# Nanobody substitutions at the interface with a CYTH domain-containing protein

The target is a CYTH domain-containing protein from Actinomycetaceae.

Target sequence: MGVEVERKFLVSGAGWRDLVARSAPIRQGYLLAEPQKVVRVRQFGQRAFLTIKGKQTGLARPEFEYVIPPTDAPGLLRMCSGVVEKVRYDLSVPAALWTVDVFEGANAGLVVLEIEDEPGQDRVSALTRADLPAWVGEEVSEDFAYTNAALSKKPFSTWERA

Starting nanobody binder (numbered sequentially, not by an antibody scheme): QVQLQESGGGLVQPGGSLTLSCAASGYTDPIYLSGWFRQAPGKENEGVAAIATGNGVATYADSVKGRFTISRDNAKDTVYLRMNSLKPEDTAIYYCASRAIRRWSSRYLHYWGQGTQVTVSS

Modelled complex:
């Protein structure tokens, strides 16, 4: 448990594919997604999780996560009104956690880079465009429409094209 | 108990070479990434190089590309950093690091060593 500091970017090229260390599919849905309470079901490769998040108080949000039988996850996901499908690629990048999510299904076409500090580090908040590869596009860290919870309700395929 | 032990640091002249090694023991979760970062006096930590355990994909900071090579001996759980053409700006404490996937959580595990000093000075 801890305060998450992460930054989120659209991906505008394919250069990240040469950096992939591993990948796993994700299917994720929300039994409850309110500001005060979140109940999330996630299949992640061959594992499944139930995550409960409480009300954010200041910078902290209580979070509890439990491994659940993978065979229960499809049934639980069917109870969710929307399911986000994606493949998460973990990149071979030193000193920070870099993941690229390639969305599928109703969110197809969306590719998102997330960068998160390793525990006890505070390097990500100081990153600038000069620190980032050319395949990294617009930052969307503050845009709630790109959160998994929002995408489960209003998928990328339903957005107005610019 | 997971332990990462760096060795191979020291004093070297500009243009010289060193090879760092990091012997690891006690892993109980699958390691997918090993790497090195460094901290020079008065500066933020900098990622230097990383290598994927499974497919051997290696990456480098722009400041060391062409001069440094990362490799891993999976059988010995040992990662190496061969440093050639060393410059004074490479002076730093070098830390070995690794990242594992937890079996019982969707979060990642991060391990770090205690560091080894590299000094490049004439």
């Amino acid at each position: 448990m801890g305060v998450e500091v992460e930054r989120k970017f659209l991906v505008s090229g394919a250069g990240w594919r040469d950096l992939v260390a591993r990948s796993a599919p994700i299917r994720q849905g929300y039994l409850l997604a309110e500001p005060q309470k979140v109940v999330r079901v996630r299949q992640f490769g061959q594992r499944a999780f139930l995550t409960i998040k409480g009300k954010q108080t200041g910078l902290a949000r209580p979070e509890f996560e439990y491994v659940i039988p993978p065979t229960d996850a499809p049934g639980l996901l069917r109870m969710c009104s929307g399911v986000v499908e994606k493949v998460r690629y973990d990149l071979s990048v030193p000193a920070a956690l870099w993941t690229v999510d390639v969305f599928e299904g109703a969110n197809a076409g969306l590719v998102v880079l997330e960068i998160e500090d390793e525990p006890g580090q505070d390097r990500v908040s100081a990153l600038t465009r000069a620190d980032l590869p050319a395949w990294v596009g617009e930052e969307v860290s503050e845009d709630f429409a790109y959160t998994n919870a929002a995408l489960s309700k209003k998928p990328f395929s339903t957005w107005e094209r610019a | 108990q997971v332990q990462l032990q760096e060795s191979g640091g020291g004093l070297v002249q500009p243009g010289g070479s060193l090879t760092l090694s990091c012997a690891a023991s006690g892993y109980t979760d699958p390691i997918y990434l090993s790497g090195w970062f460094r901290q020079a006096p008065g500066k933020e930590n900098e990622g230097v190089a990383a290598i994927a355990t499974g497919n051997g994909v290696a990456t480098y900071a722009d400041s060391v590309k062409g001069r440094f090579t990362i490799s891993r001996d999976n059988a010995k759980d040992t990662v190496y950093l061969r440093m050639n053409s060393l410059k004074p700006e490479d002076t730093a404490i070098y830390y070995c690091a690794s990242r594992a996937i937890r079996r019982w959580s969707s979060r990642y595990l991060h391990y770090w060593g205690q560091g080894t000093q590299v000094t490049v000075s004439s």

All structures and binding effects described here are computed predictions, not laboratory measurements.

## CDR3 and CDR2 on the target's strands and loops

The variant W104Y+S106T+R107K+H110F, all in CDR3, is predicted to boost binding over the starting design. Binder Y104 still rests on target V67, and K107 preserves the salt bridge to target E63. Binder T106 keeps the serine's contacts with target F44, F49 and E65 and adds packing against E65. Binder F110 retains target E118 and P119 and also reaches L97, a plausible partner for a nonpolar ring. No single substitution can be credited, and all four enter the template, the best design so far.

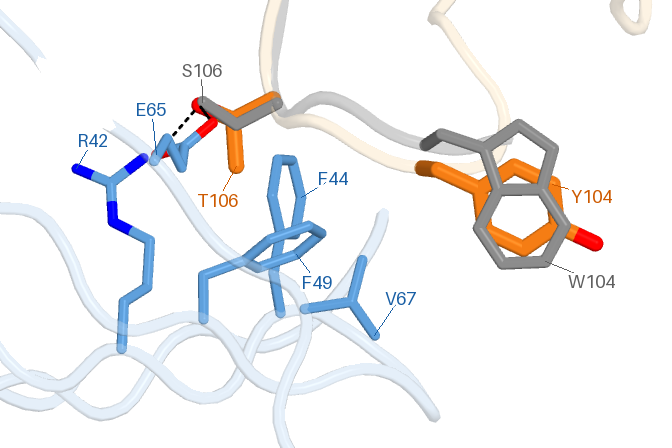
S106T and W104Y near target F44, F49, E65 and V67, with old side chains in gray, new ones in orange and target residues in blue. Each close-up shows one of several predicted models, with close polar atoms joined by dashes; the description keeps to bonds found in a majority of the models.

Reversing one of them with T106S leaves predicted binding about the same. Serine gives up the packing on target E65 but keeps the hydrogen bonds to it and still sits against F44 and F49. The threonine methyl therefore seems to add little. The template keeps T106.

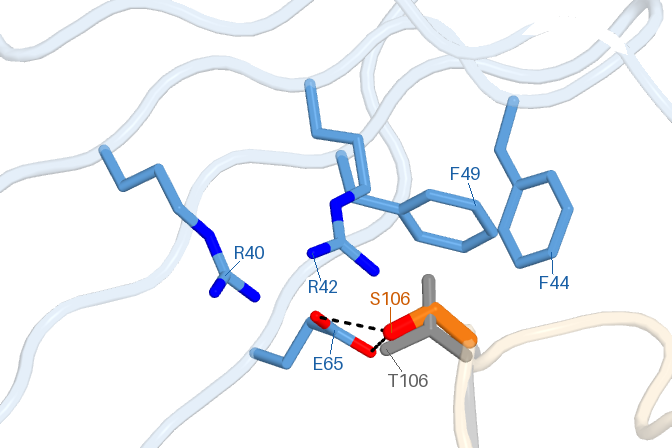
T106S beside target R42, F44, F49 and E65.

V57Y, in CDR2, is predicted to diminish binding sharply. The valine lies against target L19 while its backbone hydrogen-bonds to target S92. Tyrosine keeps L19 and reaches D18 in the same helix, bonding to its backbone, but the link to S92 disappears. The large ring may push CDR2 away from the S92 loop. V57 stays.

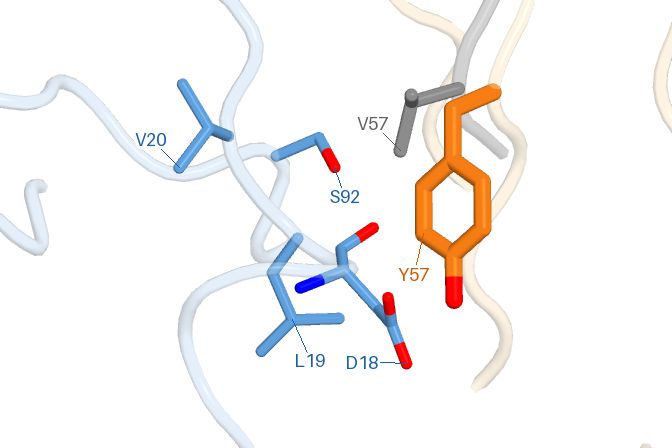
V57Y with target D18, L19, V20 and S92.

A50H+T59L+F110Y gives a much poorer predicted binder. Binder H50 touches target P94 as the alanine does. Binder L59 spreads over target L19, S92, V93 and P94, but has no hydroxyl to maintain the threonine's bond to the S92 backbone, and binder V57 loses its bond to S92 too. In CDR3, Y110 no longer meets target L97. Broader nonpolar contact may be a poor trade for these hydrogen bonds, although the three effects cannot be separated. None is retained.

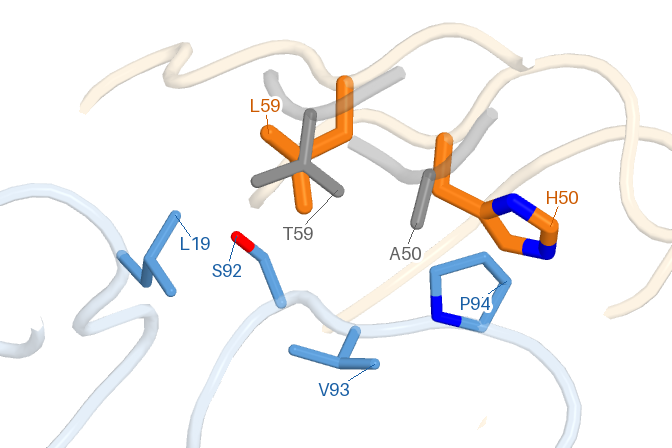
T59L and A50H next to target L19, S92, V93 and P94.

## The CDR3 surface from target F44 to L97

Predicted binding falls steeply with A50D+Y104K+Y108I, and the complex cannot be modelled with confidence. In the template, binder A50 touches target P94, Y104 touches target V67, and Y108 lies on target D90 and L97 while hydrogen-bonding to D90. The variant puts charges at two nonpolar contacts and removes both ring and hydroxyl at 108. Any of these could be responsible, and the template stands.

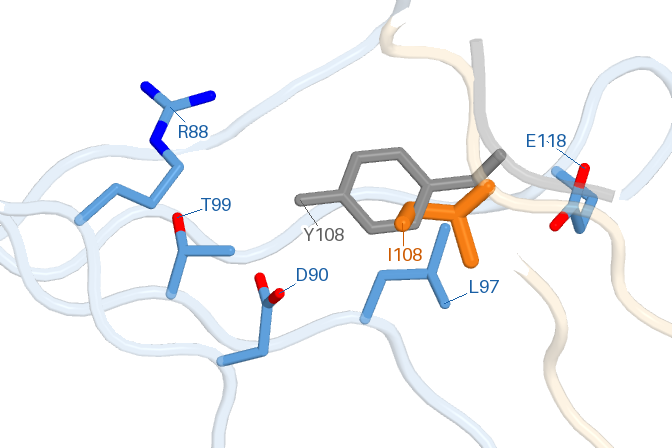
Y108I near target R88, D90, L97 and E118.

S105T+Y108F+F110N is also a far poorer predicted binder, with no reliable binding geometry. Phenylalanine preserves the ring at binder 108 but lacks the hydroxyl that bonds to target D90. Asparagine removes the ring that covers target L97, E118 and P119, and threonine adds a branch at 105, where the binder backbone bonds to target R47. The hydroxyl may matter, but its loss is not tested alone. The variant is dropped.

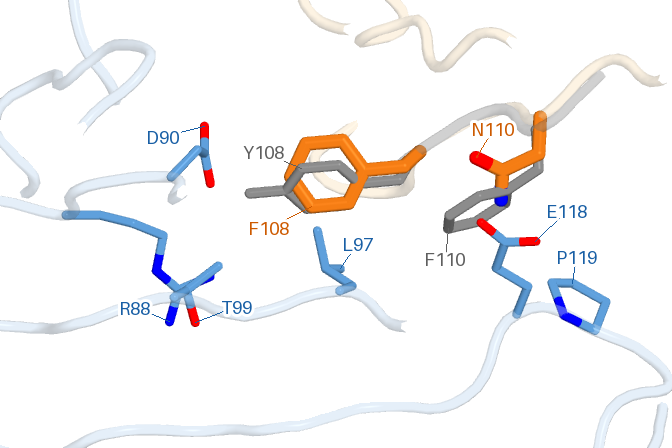
Y108F and F110N with target D90, L97, E118 and P119.

Y32N+T59S+I101L+Y108L is predicted to diminish binding greatly and yields no dependable model. It removes the CDR1 ring that lies on target A21, R22 and D90, along with the CDR3 ring on D90 and L97. It also trims binder T59 beside target S92 and reshapes binder I101 against target R22. Losing both aromatics around D90 is a plausible cause, though the milder changes may contribute. Nothing is carried forward.

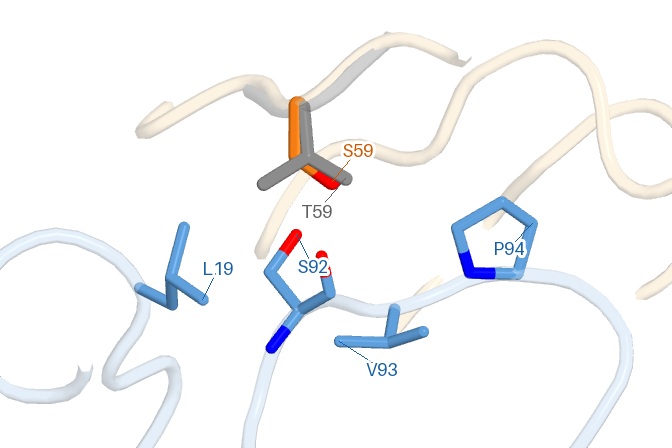
T59S near target L19, S92, V93 and P94, with the variant laid onto the earlier design's pose.

With T106D, predicted binding is essentially unchanged. The aspartate forms salt bridges with target R40 and R42 and keeps both the F44 contact and the backbone bond to E65. However, it loses F49 and the side-chain bond to E65, whose negative charge is now close to its own. Attraction and repulsion may roughly cancel in this mixed-charge patch. T106 remains in the template.

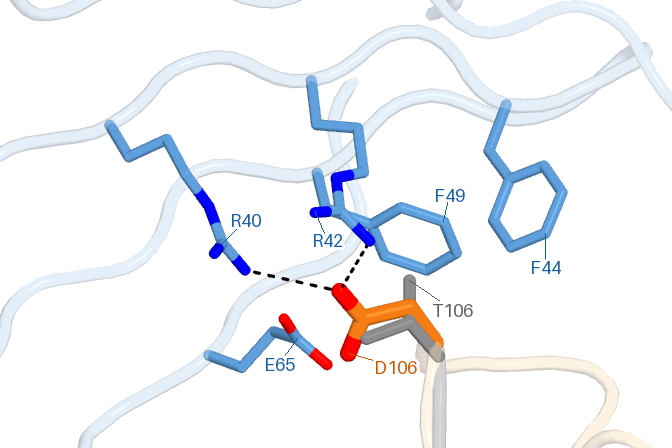
T106D among target R40, R42, F44, F49 and E65.

L33S+R99V+Y108M+F110M makes a far poorer predicted binder that has no trustworthy placement on the target. In the template, binder R99 pairs with target E118 and bonds to the backbone of V93 and A96, which a valine side chain cannot do. Serine shortens the side chain that meets target S92, and flexible methionines replace both rings on target L97. With so much altered, the cause is unresolved, and the template is kept.

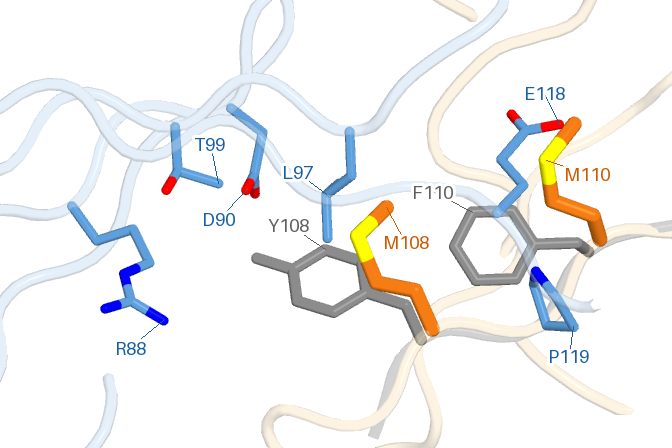
Y108M and F110M near target D90, L97, E118 and P119, with the variant laid onto the earlier design's pose.

## CDR1 and CDR2 along the target's S92 loop

L33W, in CDR1, is predicted to boost binding. Leucine packs only against target S92, whereas tryptophan extends to V93 and hydrogen-bonds to its backbone. Nearby, binder A50 gains contact with V93 and binder A52 gains a backbone bond to S92. Binder R99 exchanges its bond to the target V93 backbone for one to A95, while binder Y32 and T59 shed some packing. The indole appears to suit this loop by offering a broad surface together with an NH donor. W33 joins the template.

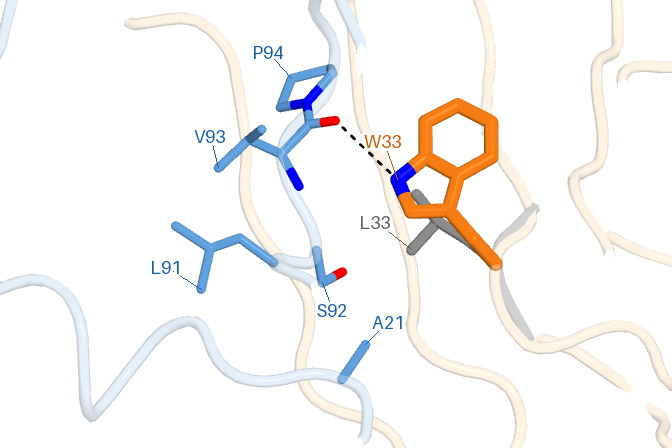
L33W beside target L91, S92, V93 and P94.

Introducing tryptophan in CDR2, as V57W, is predicted to diminish binding severely, and no credible complex emerges. The valine's contacts are with target L19 and S92. Taken with V57Y, this suggests that the space between them cannot accommodate a large aromatic side chain. The template retains valine.

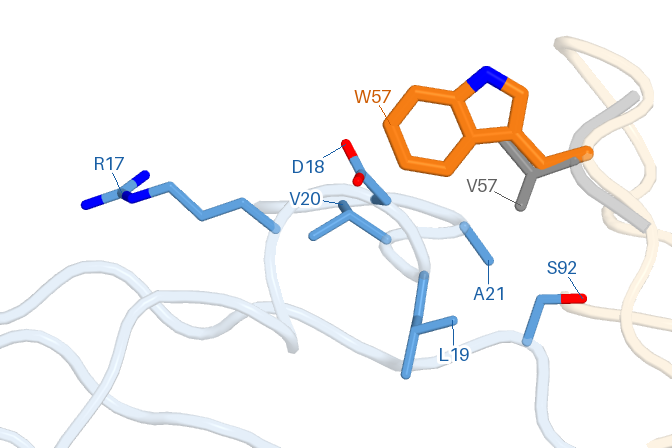
V57W near target D18, L19, V20 and S92, with the variant laid onto the earlier design's pose.

Y32H alone produces a much poorer predicted binder whose position on the target is uncertain. The tyrosine lies against target R22 and D90. Histidine is aromatic too, but its smaller, more polar ring may cover these side chains too poorly. It is not adopted.

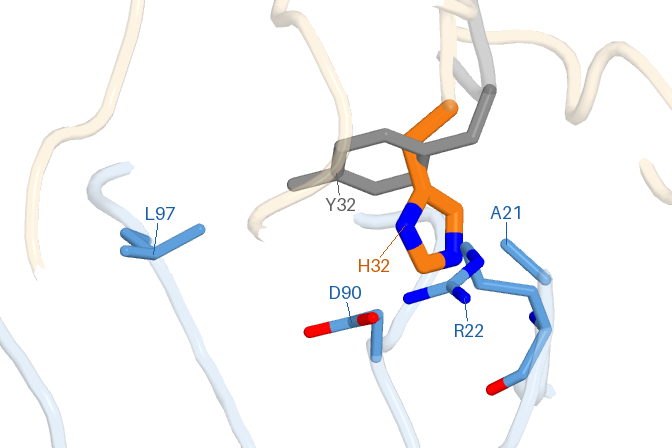
Y32H with target A21, R22, D90 and L97, with the variant laid onto the earlier design's pose.

## CDR3 near target R47 and the neighbouring CDRs

A large drop in predicted binding follows R102P. The binder arginine only grazes target R47, and the proline makes a backbone hydrogen bond to it, so the local contacts do not explain the result. The losses lie elsewhere: binder W33 and A50 no longer pack on target V93, and binder A52 loses its bond to S92, although T59 regains packing there. Proline may constrain CDR3 in a way that shifts the whole nanobody. R102 is kept.

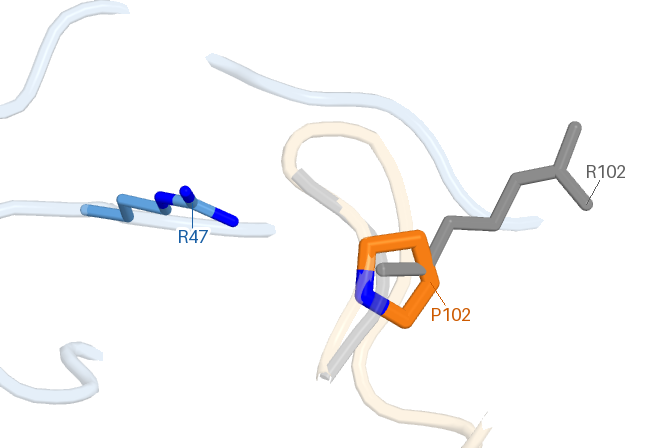
R102P next to target R47.

I51L+V57K+S105L is predicted to diminish binding heavily and leaves the binding mode unresolved. In the template, binder I51 has only marginal contact with target S92, as S105 does with target F49 and E65. Lysine places a long, charged chain at 57, where valine meets the nonpolar target L19. That mismatch is a possible cause, but so is added bulk at 105. The template is unchanged.

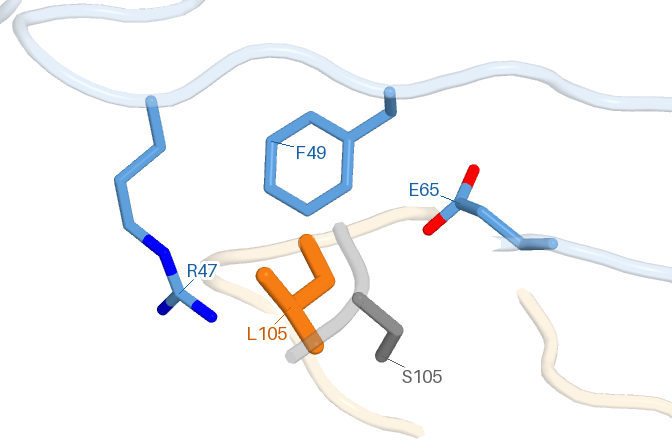
S105L near target R47, F49 and E65.

Y32W+Y104R+T106S is a better predicted binder than the template. Binder W32 keeps the tyrosine's contacts with target R22 and D90 and extends to A21 and L97. Binder R104 only brushes target F49 and V67, giving up the tyrosine's packing on V67, while S106 preserves the hydrogen bonds to target E65. Elsewhere, binder S105 gains a bond to E65, V57 packs on target S92 and R99 on target L97. The losses include binder K107's salt bridge to target E63 and W33's packing on target V93. Since T106S is neutral earlier and histidine fares badly at 32, the larger ring is a reasonable explanation, but it is not isolated. All three substitutions enter the template.

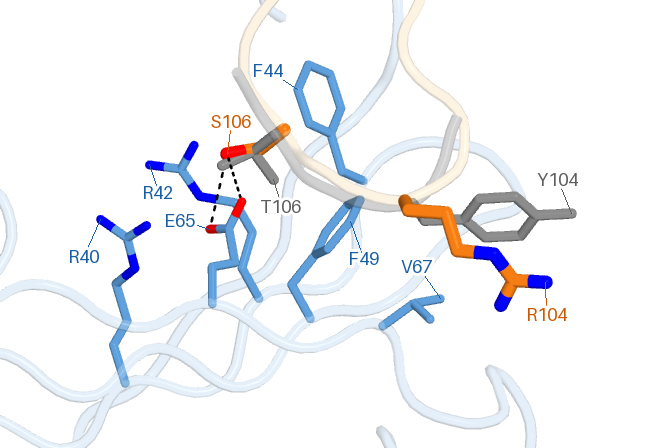
T106S and Y104R with target F44, F49, E65 and V67.

V57I+T59V+S106K is predicted to diminish binding markedly, with no convincing model of the complex. Isoleucine enlarges the side chain between target L19 and S92, and valine removes the hydroxyl with which binder T59 bonds to the S92 backbone. Lysine at 106 could pair with target E65, but would also bring positive charge near target R40 and R42. These effects cannot be disentangled, and the variant is set aside.

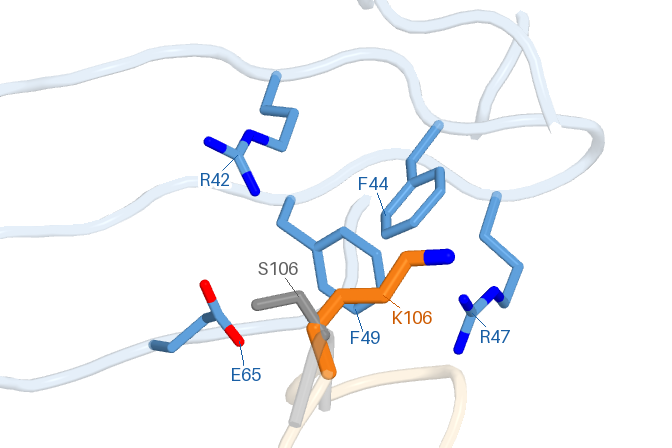
S106K near target R42, F44, R47, F49 and E65, with the variant laid onto the earlier design's pose.

## What the target wants from a binder

The best design overall carries Y32W+L33W+W104R+R107K+H110F relative to the start, with serine restored at 106. It is a far better predicted binder than the starting nanobody, and its interface is modelled with confidence.

Its sequence is: QVQLQESGGGLVQPGGSLTLSCAASGYTDPIWWSGWFRQAPGKENEGVAAIATGNGVATYADSVKGRFTISRDNAKDTVYLRMNSLKPEDTAIYYCASRAIRRRSSKYLFYWGQGTQVTVSS

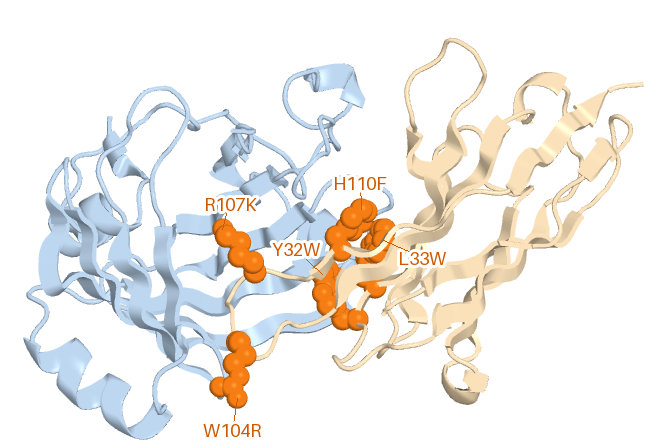
The whole final complex, with the target in pale blue, the binder in pale orange and side chains that differ from the start as orange spheres.

The predictions favor large aromatics in CDR1. Binder W32 covers target A21, R22, D90 and L97, and W33, the only improving substitution tested alone, bonds to the target V93 backbone. In CDR2 they favor compact residues that preserve hydrogen bonds to target S92: binder A52 and V57 through their backbones, and T59 through its hydroxyl.

In CDR3, the favored design uses binder R99 to pair with target E118 and Y108 to bond to target R22 and D90 while packing on L97. Every variant replacing Y108 fares much worse, though always alongside other substitutions. Binder F110 rests on target E118, and K107 now pairs with target E116. Position 106, facing target F44, F49 and E65, accepts serine, threonine or aspartate about equally, and an aromatic at 104 appears dispensable.

The predictions argue most directly against bulky aromatics at binder 57, histidine at 32 and proline at 102. More tentatively, they disfavor removing the hydroxyl at 59 or 108, or trading hydrogen bonds to the target's S92 loop for extra nonpolar contact.